# Minibinder substitutions against a bacterial Lon N-terminal domain

The binder covers a set of strands on the target, a bacterial Lon N-terminal domain-containing protein, along with neighbouring loops and parts of helices. This surface mixes hydrophobic, polar and charged side chains.

Target sequence: MKTKILPMFPLNLVLFPEGILPLHIFEERYRVMVEEVMKTDRCFGVILIERGYEVGGGDTRKTVGTLAEIVDSKKSIDGRWILITRGVRRIKAINWLDDSPYPRAEVEFLNDDLEDCDKINDWPEIVSRMRRMLAVLAELGDEVAPISIEISDDPILGSFQMASVIPVTSFDLQKLLESNSLVERCALIKRFLKNIEEEANSRLFE

Starting binder, 75 residues: RRPAIRRFLDAMEEAIDRQEAEGRPVEDSISLEELLGVPPPEARALFEAAVRELLPGLSASWRANEADNFREVFV

Predicted complex (target, then binder):
Amino acid sequence: MKTKILPMFPLNLVLFPEGILPLHIFEERYRVMVEEVMKTDRCFGVILIERGYEVGGGDTRKTVGTLAEIVDSKKSIDGRWILITRGVRRIKAINWLDDSPYPRAEVEFLNDDLEDCDKINDWPEIVSRMRRMLAVLAELGDEVAPISIEISDDPILGSFQMASVIPVTSFDLQKLLESNSLVERCALIKRFLKNIEEEANSRLFE
Amino acid sequence: RRPAIRRFLDAMEEAIDRQEAEGRPVEDSISLEELLGVPPPEARALFEAAVRELLPGLSASWRANEADNFREVFV
Repeated sequence: MKTKILPMFPLNLVLFPEGILPLHIFEERYRVMVEEVMKTDRCFGVILIERGYEVGGGDTRKTVGTLAEIVDSKKSIDGRWILITRGVRRIKAINWLDDSPYPRAEVEFLNDDLEDCDKINDWPEIVSRMRRMLAVLAELGDEVAPISIEISDDPILGSFQMASVIPVTSFDLQKLLESNSLVERCALIKRFLKNIEEEANSRLFE
Repeated sequence: RRPAIRRFLDAMEEAIDRQEAEGRPVEDSISLEELLGVPPPEARALFEAAVRELLPGLSASWRANEADNFREVFV
């Protein structure tokens, strides 16, 4: 079947496939959600709020997000939850249902494995450029990922991994998540790396 | 099971209990070092060990722009 009704957790962040997201679940509606998903497949959708707050339900939301799987959890004495989750695959919200009591949407699962990308022949160069960016920013005193971070040789997985260490806004990260092809995603990554390098060079020579 | 993940979950619970005992409100996010009660290099090492258990084919990484992903205490 093409779509599925999925519990949804709008958050002020972008989760990528293979991303790790620890969560503290304290709000009643999301405790209900966790109780339900723990009895089934331990999955829910994570999606960036466009404007508004994560608490209180007054948000607007993007349409592309990521399916999160609860890989371990601890339920506190008072009924609240602590979760470790993993991003599994991208999803697209087709139709939002009324909260009852937590957000739900009809979603379509996106399949990145079918991307066109025998044409990405410069992946090692892109990774090298990322490492140079991290080195320059660290030298300038910025808090950045370790230069030694391992990135997959597979650009499909590696591009999502790289998204987690590029210091751009949630708006820019959402563009990466919404990319329609690996070629588009790598082009976005190269543009972000170029802009960051130019900004860092400006800081060096001001 | 997954001892580094279990240790991380225990540390999260302990930190949350500590915040409540002190009467501090829950915030949108909390730093890994504050969450775990250790200096930043140790906090990163503990999180990295948990990630390594979860994704054994993928070494752990710190996320410069995804610090909120590491540090968020949520809704």

All structures and binding effects described here are computed, not measured. Each design is built on and compared with the reference, the best design up to that point.

## L9V and R63M

In the starting binder, Leu9 of helix 1 rests against target Asp72, Ser73, Ile82 and Ile84, while Arg63 of helix 4 touches target Ser164. The variant is predicted to be about as able to bind, so the reference stands. Binder Val9 still reaches both target isoleucines, which may suffice, and Met63 makes no lasting contact.

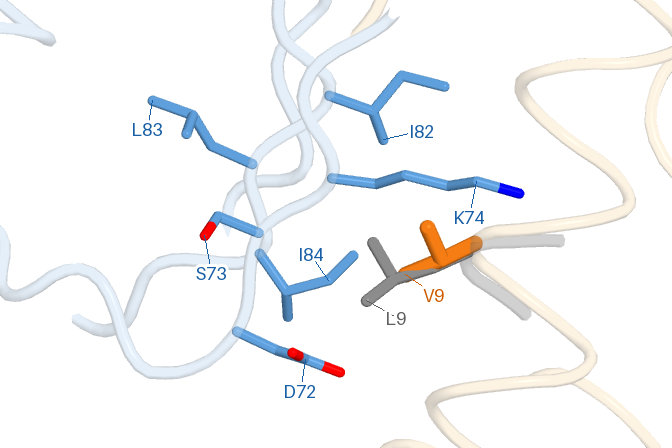
L9V beside target Ile82 and Ile84, with the old side chain gray, the new one orange and target residues blue. Throughout, dashed lines are the polar contacts of just the one model drawn; only those that persist from model to model count as bonds in the text.

## L9F, L55F and D68R

Binder Leu9 changes together with loop residue Leu55, which touches target Ile20 and Arg86, and helix 4 residue Asp68, which has no steady partner. Predicted binding is greatly enhanced, and this design becomes the reference.

In a shifted pose, binder Phe9 adds target Lys74 to its contacts, and Phe55 adds target Val71. Binder Arg68 lies along target Glu143, Val144 and Ala145 and hydrogen-bonds to the Ser164 backbone. Fuller packing and a positive charge near a glutamate could both help, but their shares cannot be separated.

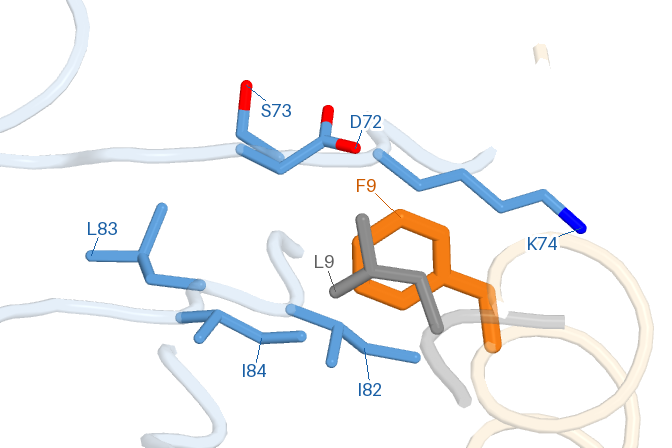
L9F among target Asp72, Ser73, Lys74, Ile82 and Ile84.

## F55D

Binder Phe55 covers target Ile20, Val71 and Arg86. F55D sharply lowers predicted affinity and is dropped. The aspartate finds no stable partner, the pose shifts, and binder Ser59 and Trp62 lose their hydrogen bonds to target Glu150. A small charged group probably suits this largely hydrophobic patch poorly, despite the nearby arginine.

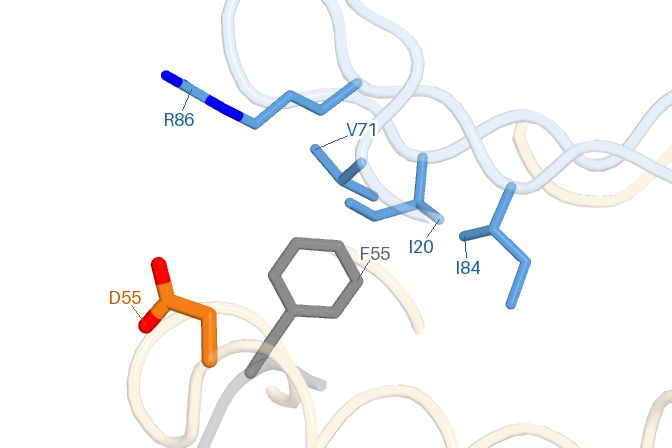
F55D with target Ile20, Val71, Ile84 and Arg86.

## I5V and M12L

In binder helix 1, Ile5 grazes target Asp72, and Met12 meets target His24 and Ile82. The variant is expected to be better able to bind, and both substitutions carry forward. Binder Val5 settles against target Asp72, while Leu12 retains only target Ile82. Binder Arg2 regains a hydrogen bond to the target Val71 backbone, and Arg6 a salt bridge to target Asp72. The shorter side chains may seat the helix better.

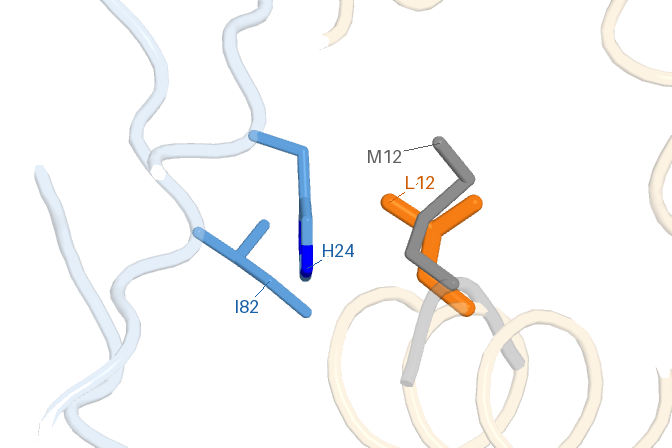
M12L next to target His24 and Ile82.

## D10A

Binder Asp10, in helix 1, forms a salt bridge with target Lys74. Modelled binding is essentially unaffected by D10A, and the reference stays. Alanine makes no steady contact, but binder Glu13 also pairs with that lysine, perhaps making the lost bridge redundant.

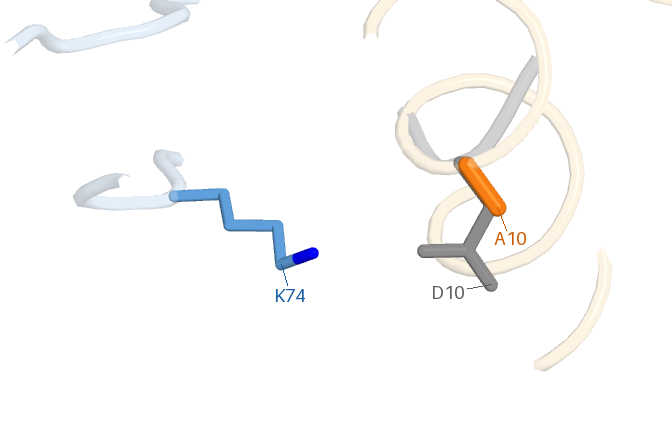
D10A opposite target Lys74.

## R2N

Binder loop residue Arg2 hydrogen-bonds to the target Val71 backbone and pairs with target Asp72. R2N keeps computed affinity roughly unchanged and is not adopted. The asparagine only brushes Asp72, while binder Phe55 picks up target Ile84. Polar bonds near a chain end may be worth little because water competes for them.

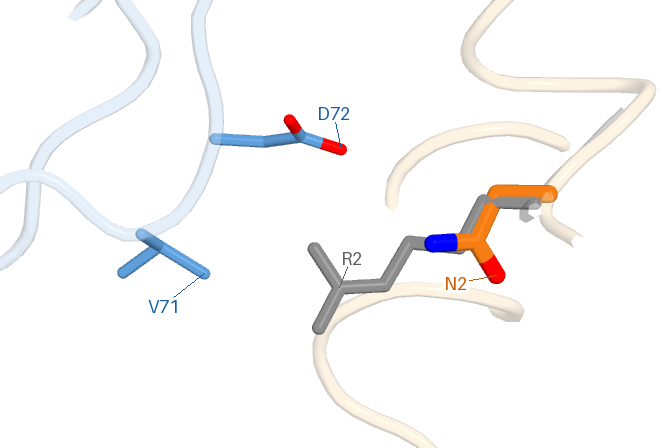
R2N near target Val71 and Asp72.

## L54Y, W62Y and R68P

Binder Leu54, in helix 3, touches target Val71 and Ile84. In binder helix 4, Trp62 contacts target Ile149, Gln161 and the Glu150 backbone, and Arg68 engages target Glu143 to Ala145 and Ser164. The variant is predicted to be far less able to bind and is set aside.

Binder Tyr54 gains a hydrogen bond to target Asp72, but Tyr62 and Pro68 disengage as the pose shifts. Proline may distort helix 4, although any of the substitutions could contribute.

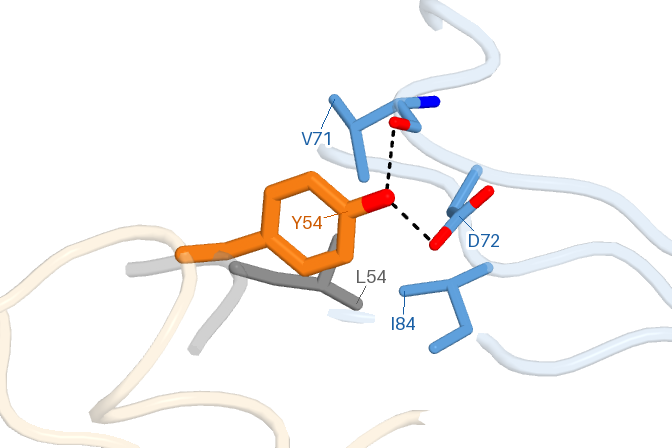
L54Y against target Val71, Asp72 and Ile84.

## S59R and F70V

Both positions lie in binder loops: Ser59 hydrogen-bonds to target Glu150, and Phe70 leans on target Pro22. Predicted binding is greatly diminished, so neither substitution stays. Binder Val70 keeps its proline contact, but Arg59 forms no salt bridge and the pose moves. Arginine may be too long for this spot, or valine too small to replace the ring.

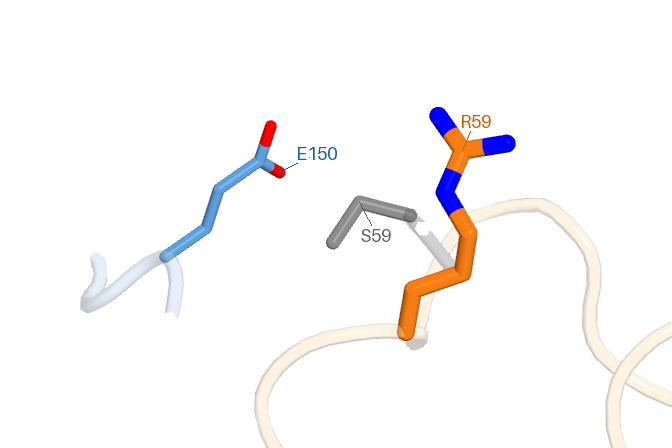
S59R beside target Glu150.

## R6A, L12S and L54P

Binder Arg6 pairs with target Asp72, Leu12 touches target Ile82, and Leu54 meets target Val71 and Ile84. These substitutions steeply lower expected affinity and are discarded. In the shifted pose, binder Ala6 and Pro54 lose contact, while Ser12 still reaches target Ile82. The missing salt bridge, reduced hydrophobic surface and proline in helix 3 are all plausible causes.

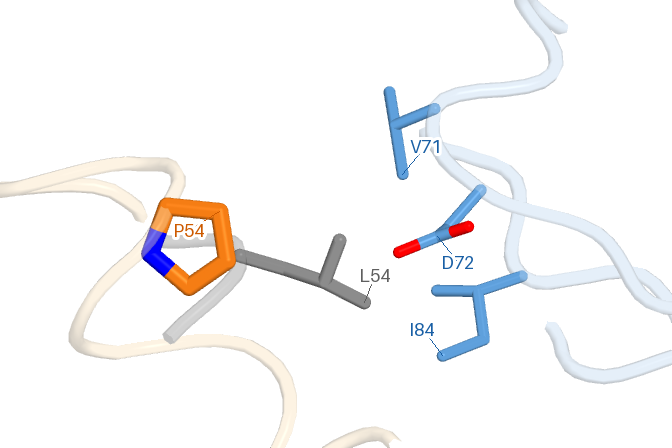
L54P with target Val71, Asp72 and Ile84.

## R71H and E72T

In the binder's last loop, Arg71 skims target Pro22, while Glu72 contacts target Pro22 and His24 and hydrogen-bonds to the latter's backbone. The variant is expected to bind about equally well, leaving the reference in place. Binder His71 and Thr72 touch the target only lightly, suggesting that the original contacts bring little net benefit.

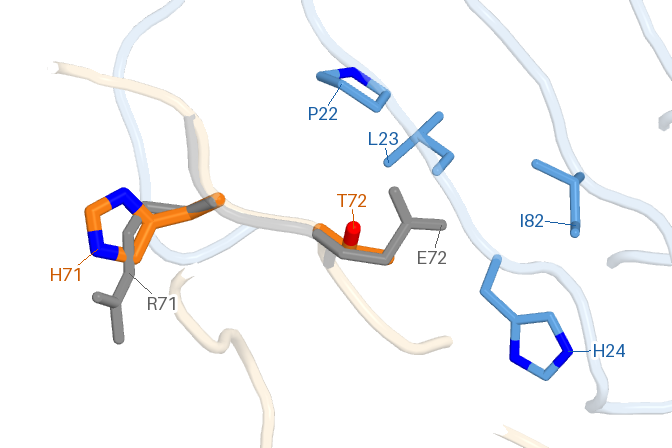
R71H and E72T near target Pro22, Leu23 and His24.

## E13N, F47M and R68D

Binder Glu13 bonds with target Lys74 and Ser76, Phe47 of helix 3 touches target Pro22, and Arg68 engages target Glu143 to Ala145 and Ser164. Computed binding is much diminished, and the reference holds.

The pose shifts, with binder Met47 still on target Pro22, Asn13 just grazing target Ser76, and Asp68 detached. Repulsion between that aspartate and target Glu143 may add to the cost of the lost bonds.

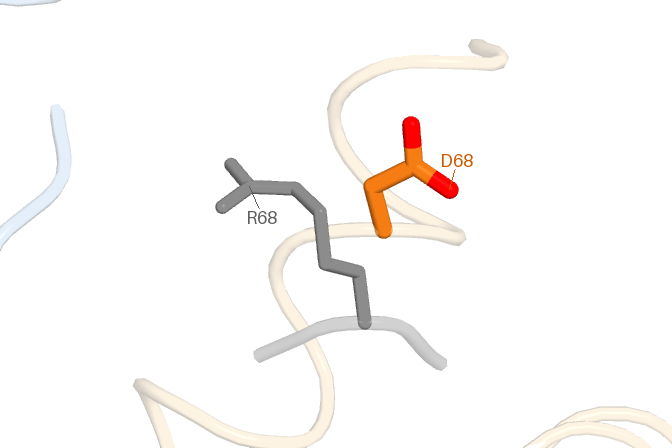
R68D, with the old binder laid onto the new pose and no target residue close enough to draw.

## F9L and V75I

Binder Phe9 spans target Asp72 to Lys74, Ile82 and Ile84. Binder Val75, in the terminal strand, touches Ile25 and Phe9 of the target and forms backbone hydrogen bonds with target His24, Phe26 and Glu27. The substitutions leave predicted affinity about unchanged and are not kept.

Binder Leu9 retains most of the ring's contacts. Binder Ile75 preserves the backbone bonds and touches target Phe9, Leu11 and Tyr30. Both sites seem to tolerate similar hydrophobic residues.

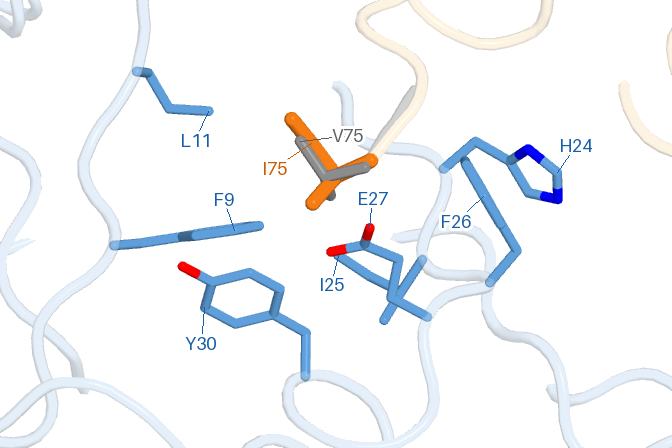
V75I among target Phe9, Leu11, Ile25 and Tyr30.

## F9E

Binder Phe9, lying over target Ile82 and Ile84, now changes alone. The F9E variant is predicted to be far less able to bind and is rejected. The binder adopts a different pose, where Glu9 scarcely reaches target Ser76 and Arg80. Burying a carboxylate against isoleucines and beside target Asp72 is probably too costly.

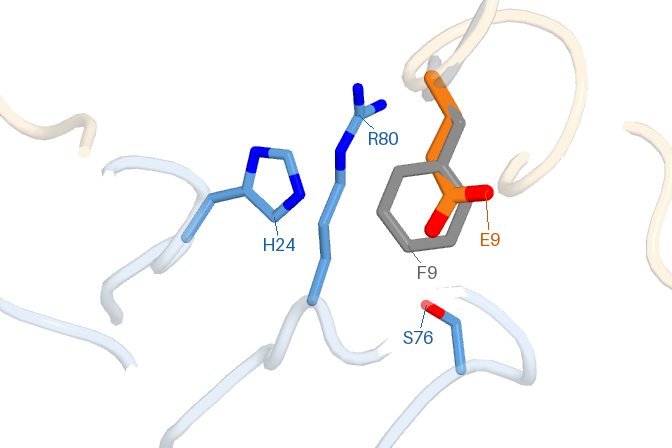
F9E with target His24, Ser76 and Arg80, the old binder laid onto the new pose.

## E72L

Binder Glu72 sits against target Pro22 and His24, with a hydrogen bond to the histidine's backbone. Predicted binding is enhanced by E72L, which joins the reference. Leucine gives up that bond but adds contact with target Leu23, and binder Val73 gains a backbone hydrogen bond to target Pro22. A nonpolar side chain likely fits here better and helps extend the strand pairing.

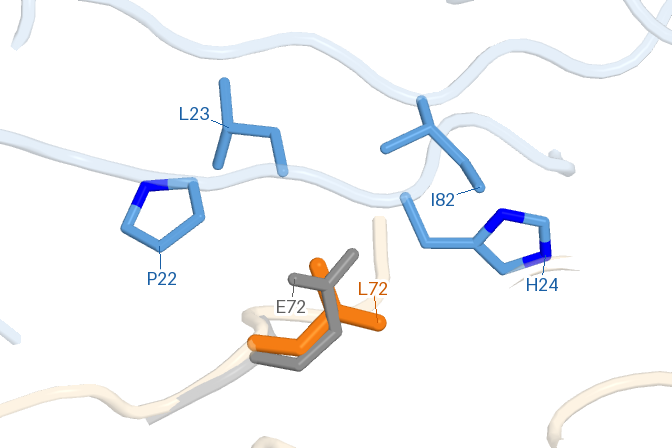
E72L over target Pro22, Leu23 and His24.

## V5K and D28I

Binder Val5 touches target Asp72, and binder loop residue Asp28 pairs with target Arg51. The substitutions greatly lower modelled affinity and are dropped. Binder Lys5 forms a salt bridge with target Asp72, but binder Arg2 and Arg6 lose theirs, and Ile28 has no partner. The lysine may displace existing interactions, though the lost Arg51 bridge could matter as much.

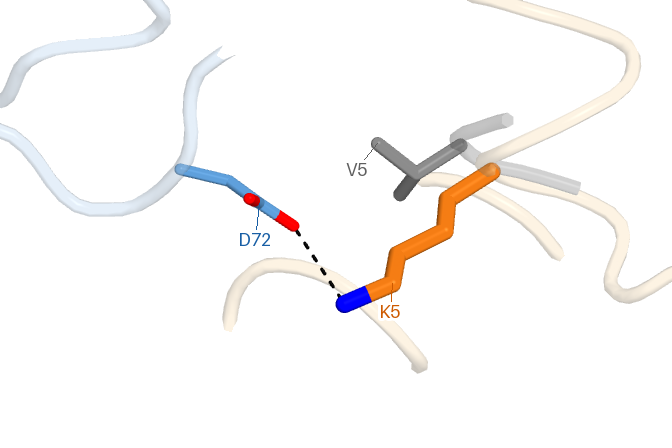
V5K beside target Asp72.

## D17P and F74L

Binder Asp17, in helix 1, pairs with target Arg80, and strand residue Phe74 lies on target His24 and Phe26. The variant is expected to be about as able to bind, and the reference remains. Binder Pro17 loses the salt bridge, and Leu74 keeps only target His24. Binder Phe8 and Glu13 gain some packing, but the contacts do not clearly explain why a helical proline is tolerated.

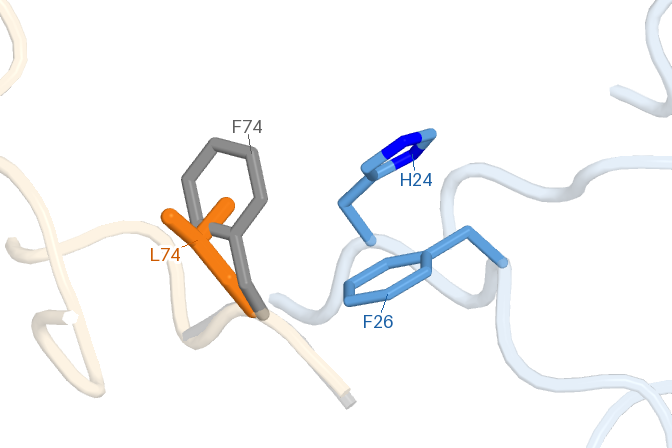
F74L against target His24 and Phe26.

## I5V, L9F, M12L, L55F, D68R and E72L together

The best design overall carries these substitutions and is predicted to bind far better than the start, with a confidently modelled interface.

Final sequence: RRPAVRRFFDALEEAIDRQEAEGRPVEDSISLEELLGVPPPEARALFEAAVRELFPGLSASWRANEARNFRLVFV

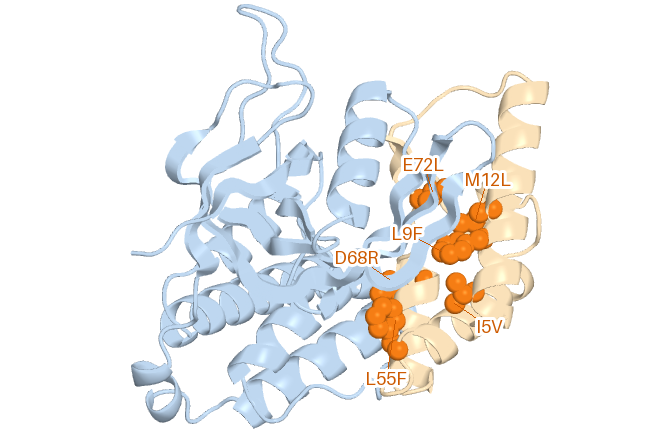
The final complex, with the target pale blue, the binder pale orange and side chains that differ from the start as orange spheres.

## What the target wants from a binder

The predictions favor hydrophobic side chains on the target's strands. Single substitutions support this at binder position 9 (phenylalanine, over target Ile82 and Ile84), position 55 (phenylalanine, over target Ile20 and Val71) and position 72 (leucine, over target Pro22 to His24). Leucine also appears acceptable at position 9. Binder residues 73 to 75 complete the modelled interface through backbone pairing.

With evidence only from combined substitutions, the predictions also favor binder Val5, Leu12 and Leu54 against the strands, Ser59 and Trp62 at target Glu150, and Arg68 near target Glu143. The salt bridges of binder Arg2, Asp10 and Asp17 each appear dispensable.

They disfavor acidic residues at binder positions 9 and 55. Less certainly, they count against proline at 54 or 68, aspartate at 68, and long basic side chains at 5 or 59.